Substitutions in a minibinder against a Chloroflexota carrier domain

The target is a carrier domain-containing protein from Chloroflexota.

Target sequence: MTEIENKIRKFLSENFILSEQADQLSPSDSFLEKGIIDSTGILELVFFVEDQFNVQIDTAEVLPENFDSIQNLSAYIRRKQGAG

Starting binder sequence: PPSENVRVYAVEWGGDTAVQIQERRADGRRVILATAVFDMVVDSYEISDDGNTVTLTLFDEDDGEYYIAVWRRRQ

The two are predicted to dock like this:
């Protein structure tokens, strides 16, 4: 597990699901399909990412391809960190 | 002006629009002042100069009408 993935799982367990459930999520599991994160939850996730990883997220980038799984979100964070 | 510390952040996710009003505190941290969910699109917003009022203009795609939502800081 990468440091980014571990922080995402911790955030999920602190805000949305039990820590056992967060540990058992596959990196490709959809947050929408699993019912883990709704629209207010996505805002909380964006705020968490901006604060924890010191990046700025444009609302146009809040898309399922970037945010709907641990894998997608980890890749997005690395791109934002590398771009800037 | 105090309005420079206030941010309106709106995203569409899962068929809804979620809106968050945030504020940068003197120590540099951001805090969440309010969260709301609409089944309408945020057309525009205005933040008062004193930072105590946010007015959202919302467009309902189903009826083609505009609606106003107002947040006021609790005094």
């Amino acid at each position: 597990m990468t440091e980014i993935e571990n922080k995402i799982r911790k955030f999920l367990s602190e805000n949305f699901i039990l820590s056992e459930q967060a540990d058992q999520l596959s990196p490709s599991d959809s947050f929408l399909e699993k019912g883990i994160i709704d629209s207010t939850g996505i805002l909380e996730l964006v705020f968490f990412v901006e604060d924890q990883f010191n990046v700025q997220i444009d609302t146009a980038e809040v898309l399922p391809e970037n945010f709907d799984s641990i894998q997608n979100l980890s890749a997005y964070i690395r791109r934002k960190q590398g771009a800037g | 002006p105090p309005s420079e510390n206030v941010r309106v952040y709106a995203v569409e996710w899962g068929g809804d629009t979620a809106v968050q009003i945030q504020e940068r505190r003197a120590d540099g941290r951001r805090v969440i002042l309010a969260t709301a969910v609409f089944d309408m699109v945020v057309d525009s917003y205005e933040i008062s100069d004193d930072g105590n009022t946010v007015t959202l203009t919302l467009f309902d795609e189903d009826d083609g009408e505009y609606y106003i939502a107002v947040w006021r800081r609790r005094q």

All structures and binding effects described here are computed predictions, and none has been measured.

1. Q: What does A18F, on the binder's second strand, do to the starting design? A: Predicted affinity is about unchanged. Ala18 lies against target Ser39 and Leu43, whereas the larger Phe18 touches only Ser39. Binder Tyr9 gives up its hydrogen bond to the backbone of target Ile57 for one to Glu50, and reaches Phe47. The gains and losses seem to cancel, and the starting design is kept.

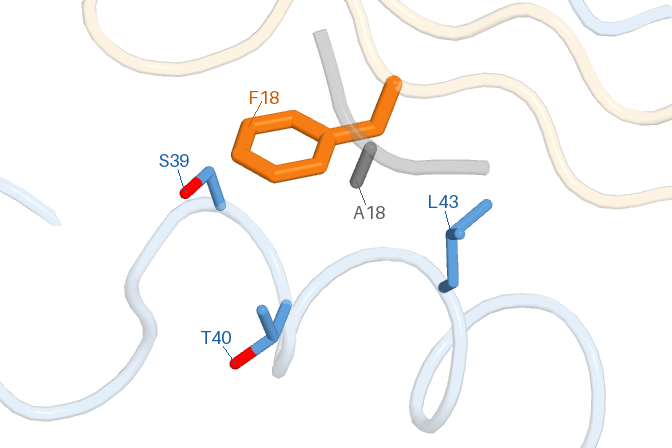
A18F beside target Ser39, Thr40 and Leu43, with the old side chain gray, the new one orange and target residues blue, as in all close-ups. Here and below, any dashes link polar atoms that lie close in one sampled model; some don't hold up in repeat predictions, and the text doesn't count them.

2. Q: How does the binder fare with R7H, Y9F and V11Y along its first strand? A: Predicted affinity falls, and the mutant is set aside. In the starting design, Arg7 forms a salt bridge with target Glu50, Tyr9 hydrogen-bonds to the target's Ile57 backbone, and Val11 sits against target Leu43, Thr59 and Val62. Histidine is shorter and mostly neutral, phenylalanine lacks the hydroxyl, and tyrosine may crowd the valine's site. The mutant cannot be placed reliably, so these remain possible causes.

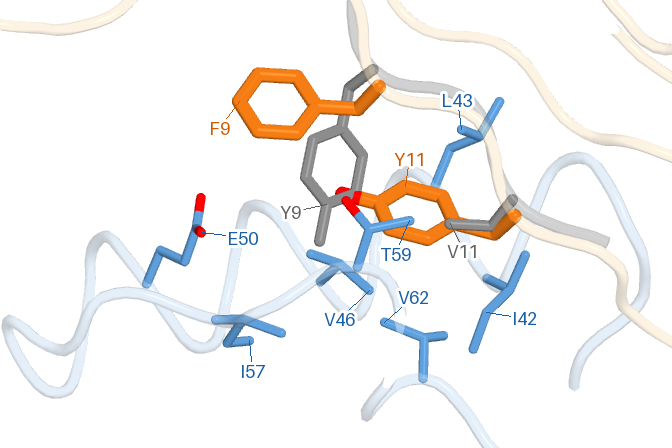
V11Y and Y9F near target Leu43, Val46, Glu50, Ile57, Thr59 and Val62.

3. Q: What follows from V11N on the binder's first strand and I32N on its third? A: The modelled interface deteriorates sharply, leaving no dependable bound structure. Val11 covers target Leu43 and Val62, and binder Ile32 rests on target Phe47. Asparagine's amide needs hydrogen-bond partners that these nonpolar side chains cannot supply. That may explain the loss, though neither substitution is tested alone. Both are dropped.

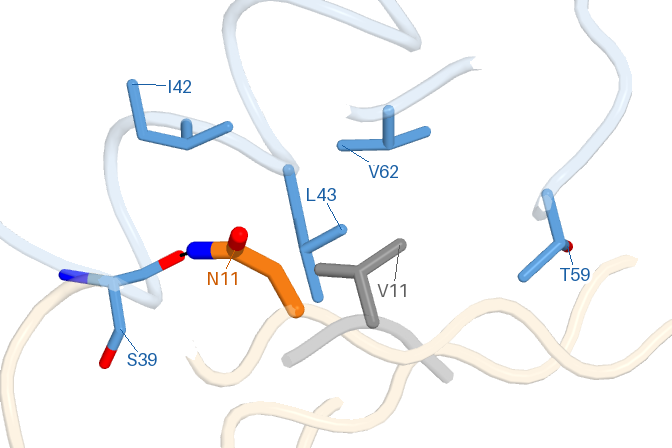
V11N among target Ser39, Ile42, Leu43, Thr59 and Val62.

4. Q: What is the effect of W13N alone, on the binder's first strand? A: It is predicted to be harmful and is not kept. Trp13 has the broadest footprint in the starting interface, spanning target Leu32, Asp38, Ser39, Ile42, Leu63, Pro64, Phe67 and Asp68. A small polar residue probably cannot fill this largely hydrophobic site, and the mutant's position on the target becomes uncertain.

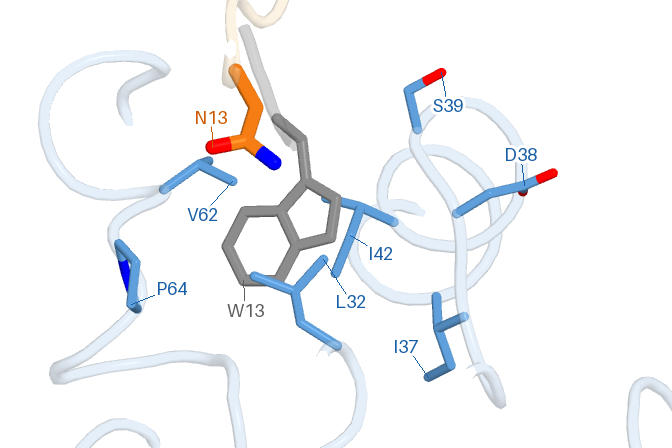
W13N laid onto the earlier design's pose, near target Leu32, Ile37, Asp38, Ser39, Ile42 and Pro64.

5. Q: Suppose the binder takes V11E and E12L on its first strand and A18G on its second? A: Predicted affinity is lower, with no trustworthy binding arrangement. Glu11 would put a charge where valine meets target Leu43 and Val62. Gly18 removes the methyl group facing target Ser39 and Leu43 and may loosen the strand. Binder Glu12 only grazes target Val62, so it is the least likely direct cause. None of the three is retained.

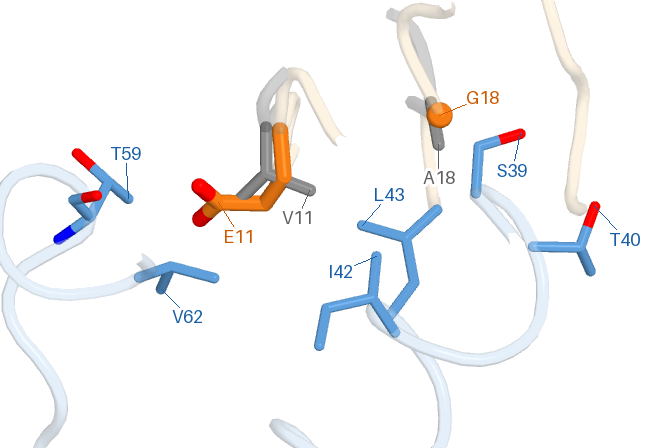
V11E and A18G near target Ser39, Thr40, Ile42, Leu43, Thr59 and Val62.

6. Q: What happens with Y9L and W13F, both on the binder's first strand? A: The pair is predicted to be harmless but brings no gain, so the starting design stays. Leu9 keeps only target Thr59, losing Leu43, Val46 and the Ile57 backbone bond, which binder Arg7 takes over. Phe13 still meets target Leu32, Ile42, Pro64 and Phe67, among others. Compared with Asn13, this suggests that a large nonpolar ring supplies much of what the site needs.

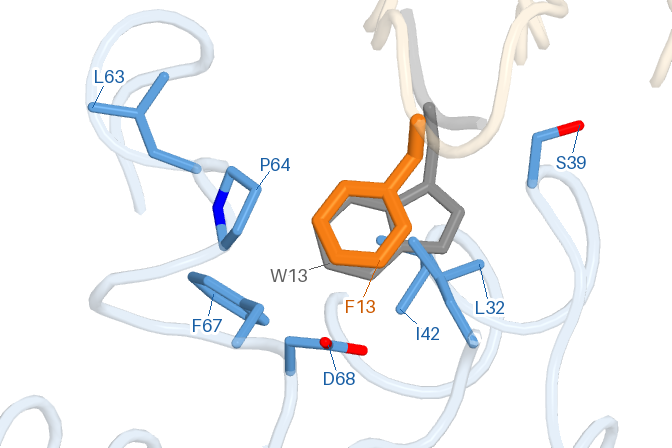
W13F among target Leu32, Ser39, Ile42, Leu63, Pro64, Phe67 and Asp68.

7. Q: How do R7Y and Y9E on the binder's first strand combine with V19R on its second? A: Predicted affinity falls steeply, and all three are discarded. Tyr7 cannot reproduce arginine's salt bridge with target Glu50, and Glu9 would bring a negative charge near that acid and the nonpolar Leu43 and Val46. Binder Val19 has only marginal contact with target Leu43. Poor charge matching is a plausible reason, but there is no reliable complex to confirm it.

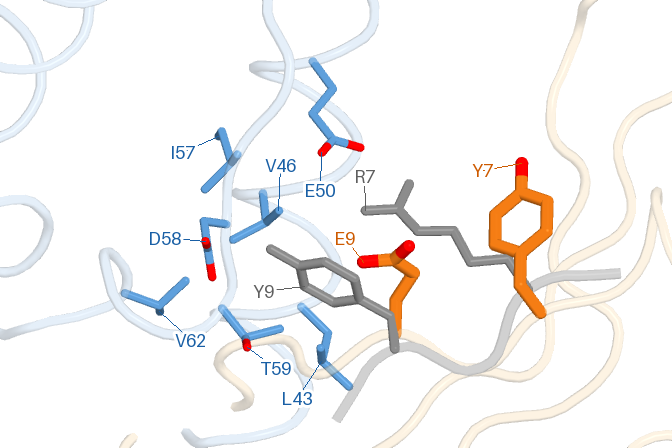
Y9E and R7Y laid onto the earlier design's pose, near target Leu43, Val46, Glu50, Ile57 and Thr59.

8. Q: What does Y9I do by itself on the binder's first strand? A: Predicted affinity rises, making this mutant the best design so far. Ile9 keeps target Leu43 and Thr59 but loses Val46, and the hydrogen bond to the Ile57 backbone passes to binder Arg7. Binder Val11 and Thr35 lose touch with target Thr59 and Thr40, respectively. The contacts alone do not explain the gain, although isoleucine's preference for strands may contribute.

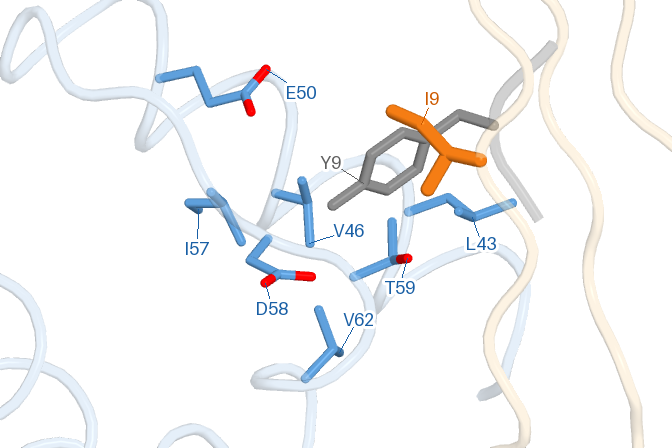
Y9I near target Leu43, Val46, Glu50, Ile57 and Thr59.

9. Q: On the Ile9 design, what comes of G14F in a binder loop and A18M on the second strand? A: The modelled interface deteriorates severely, and the Ile9 design stands. Gly14 scarcely reaches target Leu32, and Ala18 faces Ser39 and Leu43. The mutant has no well-defined placement to inspect. Since phenylalanine is tolerated at position 18 in the starting design, bulk there is a weak explanation, and suspicion leans toward losing the loop's flexible glycine.

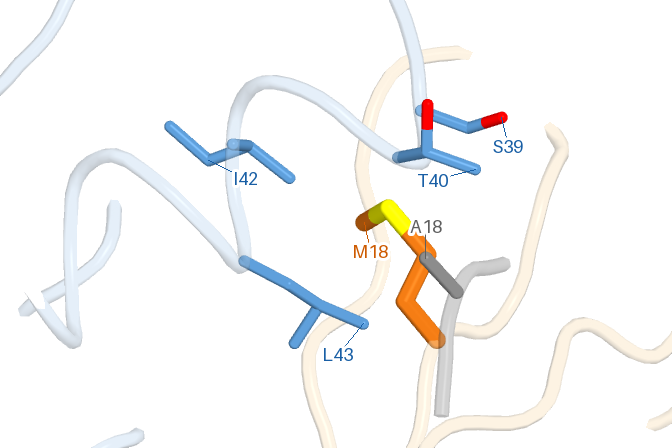
A18M beside target Ser39, Thr40, Ile42 and Leu43.

10. Q: What is the result of Q20E on the binder's second strand? A: Predicted affinity holds about level, and Gln20 is retained. Glutamate has nearly the shape of glutamine and leans on target Leu43 just as it does, while binder Ala18 adds contact with target Thr40. The contact at position 20 probably uses the side chain's carbon stem, and the new charge finds no partner.

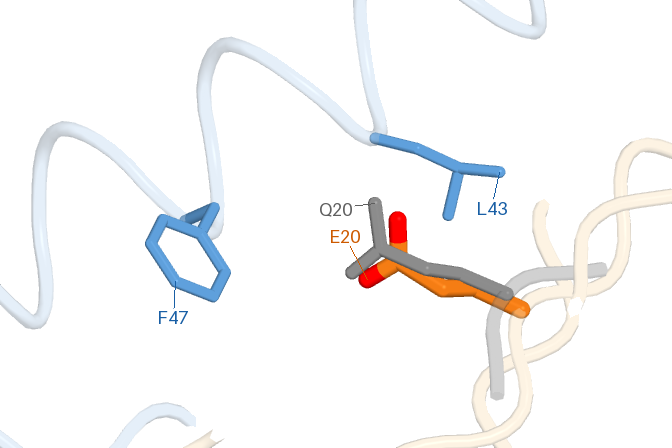
Q20E beside target Leu43 and Phe47.

11. Q: How does the binder respond to I9Q on its first strand with D16G on its second? A: The modelled interface is about as good as before, and Ile9 and Asp16 stay. Gln9 keeps target Thr59 but loses Leu43, while position 16 only brushes target Ser39 with either residue. Binder Val11, Trp13 and Ala18 pick up target Thr59, Leu63 and Thr40, respectively, perhaps compensating. In this combination, position 9 tolerates a neutral polar residue.

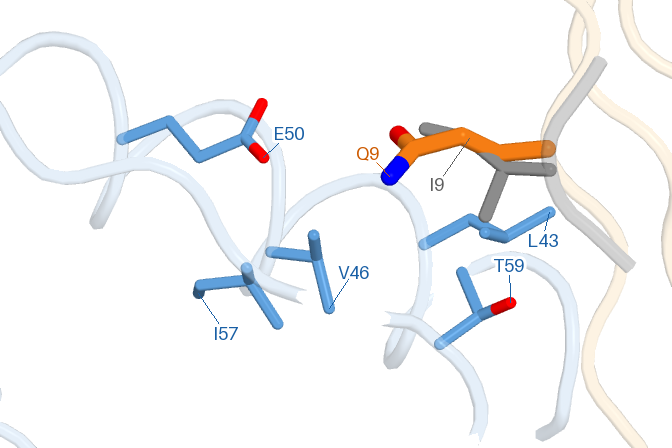
I9Q near target Leu43, Val46, Glu50, Ile57 and Thr59.

12. Q: What about W13V on the binder's first strand with D16T on its second? A: Predicted affinity is much lower, so neither is adopted. Val13 retains only target Leu32 and Ser39. It loses Asp38, Ile42, Pro64, Phe67, Asp68 and the hydrogen bond that tryptophan makes to the Ile37 backbone in the best design so far. Thr16, like Asp16, hardly meets the target. The emptied site is the likely cause, suggesting that position 13 needs size as well as hydrophobicity.

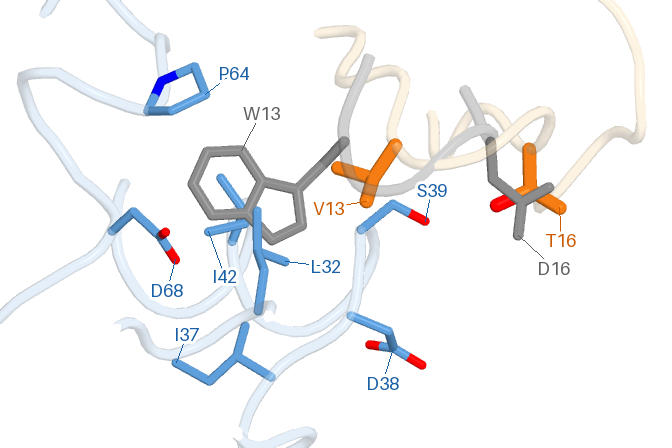
W13V and D16T near target Leu32, Ile37, Asp38, Ser39, Ile42, Pro64 and Asp68.

13. Q: What do the binder's strand substitutions A10G and V19A do together with G14Y in the loop? A: They are predicted to be very harmful and are left behind. Tyr14 gains contact with target Leu32, Pro64 and Asp68 and hydrogen-bonds to Asp68, but binder Trp13 loses Leu32 and its bond to the Ile37 backbone. Positions 10 and 19 remain peripheral to the interface. The new ring may compete with tryptophan, or the smaller strand residues may weaken the fold. Added contacts do not guarantee a better prediction.

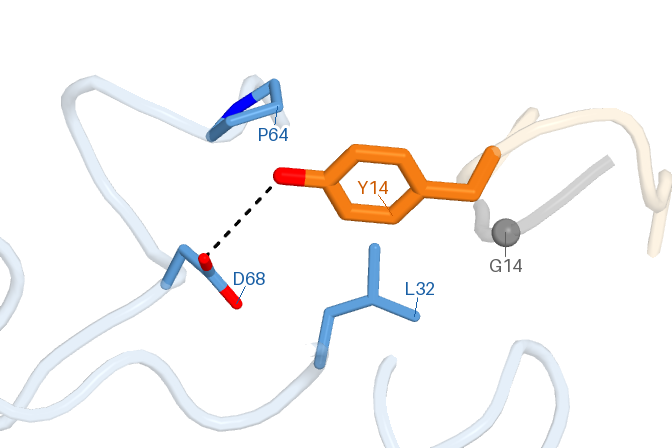
G14Y beside target Leu32, Pro64 and Asp68.

14. Q: What is the outcome of I9M on the binder's first strand with Q22R on its second? A: The modelled interface improves, and this mutant becomes the best design so far. Met9 keeps target Leu43 and Thr59 and extends to Val46. Arg22 lies on target Phe47, as glutamine does, and adds a salt bridge to Glu50. Binder Arg30 also pairs with target Asp51, while binder Ala18 and Thr35 gain target Thr40. Both fuller packing and positive charge suit this helix, so the credit cannot be divided.

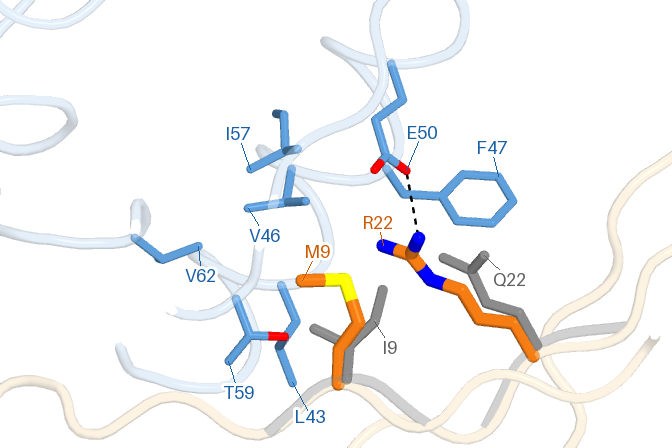
I9M and Q22R near target Leu43, Val46, Phe47, Glu50 and Thr59.

15. Q: With Arg22 in place, what does M9Y do on the binder's first strand? A: Predicted affinity falls, and Met9 is kept. Tyr9 holds target Val46 and Thr59 and hydrogen-bonds to Glu50, but loses Leu43. Binder Val11 gains target Thr59, and Arg22 bonds to the target's Leu43 backbone. In these surroundings, the extra polar bonds may not repay the lost hydrophobic contact, though loss of Leu43 is tolerated in the Leu9 and Gln9 mutants.

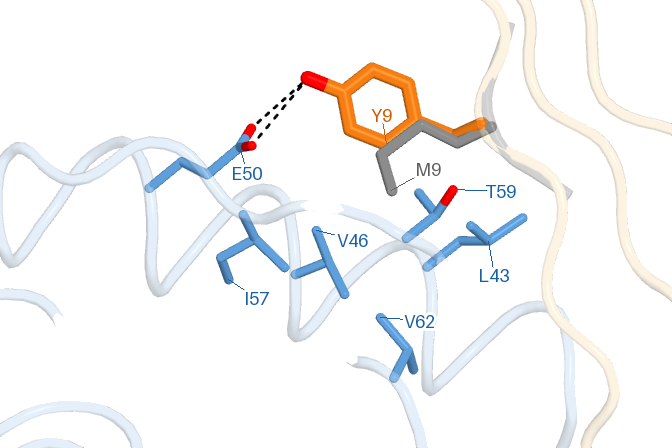
M9Y near target Leu43, Val46, Glu50, Ile57 and Thr59.

16. Q: What if M9Y comes with Q20A on the binder's second strand and S3G in a loop? A: Predicted affinity is higher than with the Met9 design, and all three are adopted. Tyr9 now meets target Leu43, Val46, Phe47, Glu50 and Thr59 and hydrogen-bonds to Glu50. Position 20 switches from target Leu43 to Phe47. Binder Val11 gains target Ile42 and Thr59, while Trp13 and Ala18 lose target Ser39. Since M9Y alone is predicted to be harmful, its companions make the difference. Position 3 has no lasting target contact, so the likelier explanation is that Ala20 leaves room for tyrosine to settle against the helix.

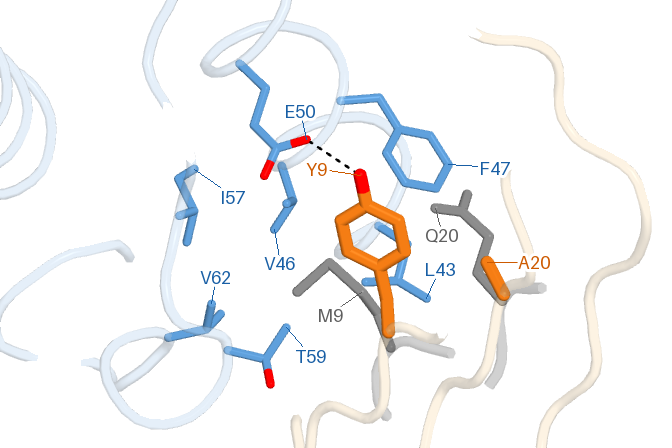
M9Y and Q20A near target Leu43, Val46, Phe47, Glu50 and Thr59.

Mutant 16 is the best design overall, with a confidently modelled interface and much higher predicted affinity than the start. It carries S3G, Q20A and Q22R, with position 9 back at its original tyrosine.

Final binder sequence: PPGENVRVYAVEWGGDTAVAIRERRADGRRVILATAVFDMVVDSYEISDDGNTVTLTLFDEDDGEYYIAVWRRRQ

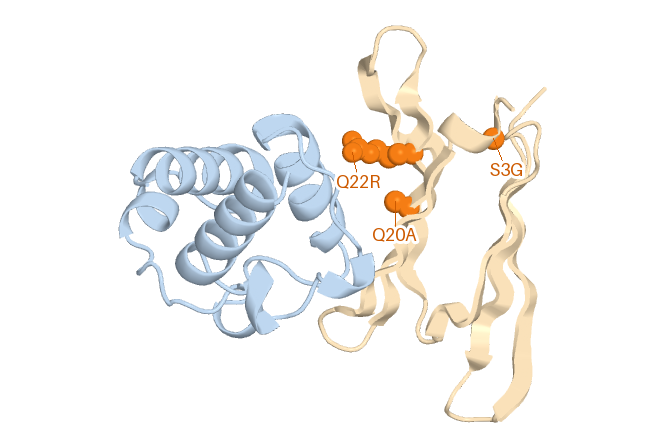
The whole final complex, with the target pale blue, the binder pale orange and side chains that differ from the start as orange spheres.

For this target, the predictions favor a large aromatic residue at binder position 13, filling the site formed by target Leu32, Ile42, Pro64 and Phe67. Tryptophan can also bond to the target's Ile37 backbone, and phenylalanine appears tolerable. The best design covers target Leu43 and Phe47 with compact nonpolar residues: binder Val11, Ala18, Ala20 and Ile32. Position 9 depends on its neighbors. Isoleucine or methionine serves well alongside Gln20, while tyrosine does best in the design with Ala20. Arginines at binder positions 7, 22 and 30 complement target Glu50 and Asp51.

The predictions argue against small residues at binder position 13. More tentatively, since these substitutions come only in combinations, they disfavor polar or bulky residues at 11, asparagine at 32, an acid at 9, removing Arg7, and an aromatic ring in place of Gly14.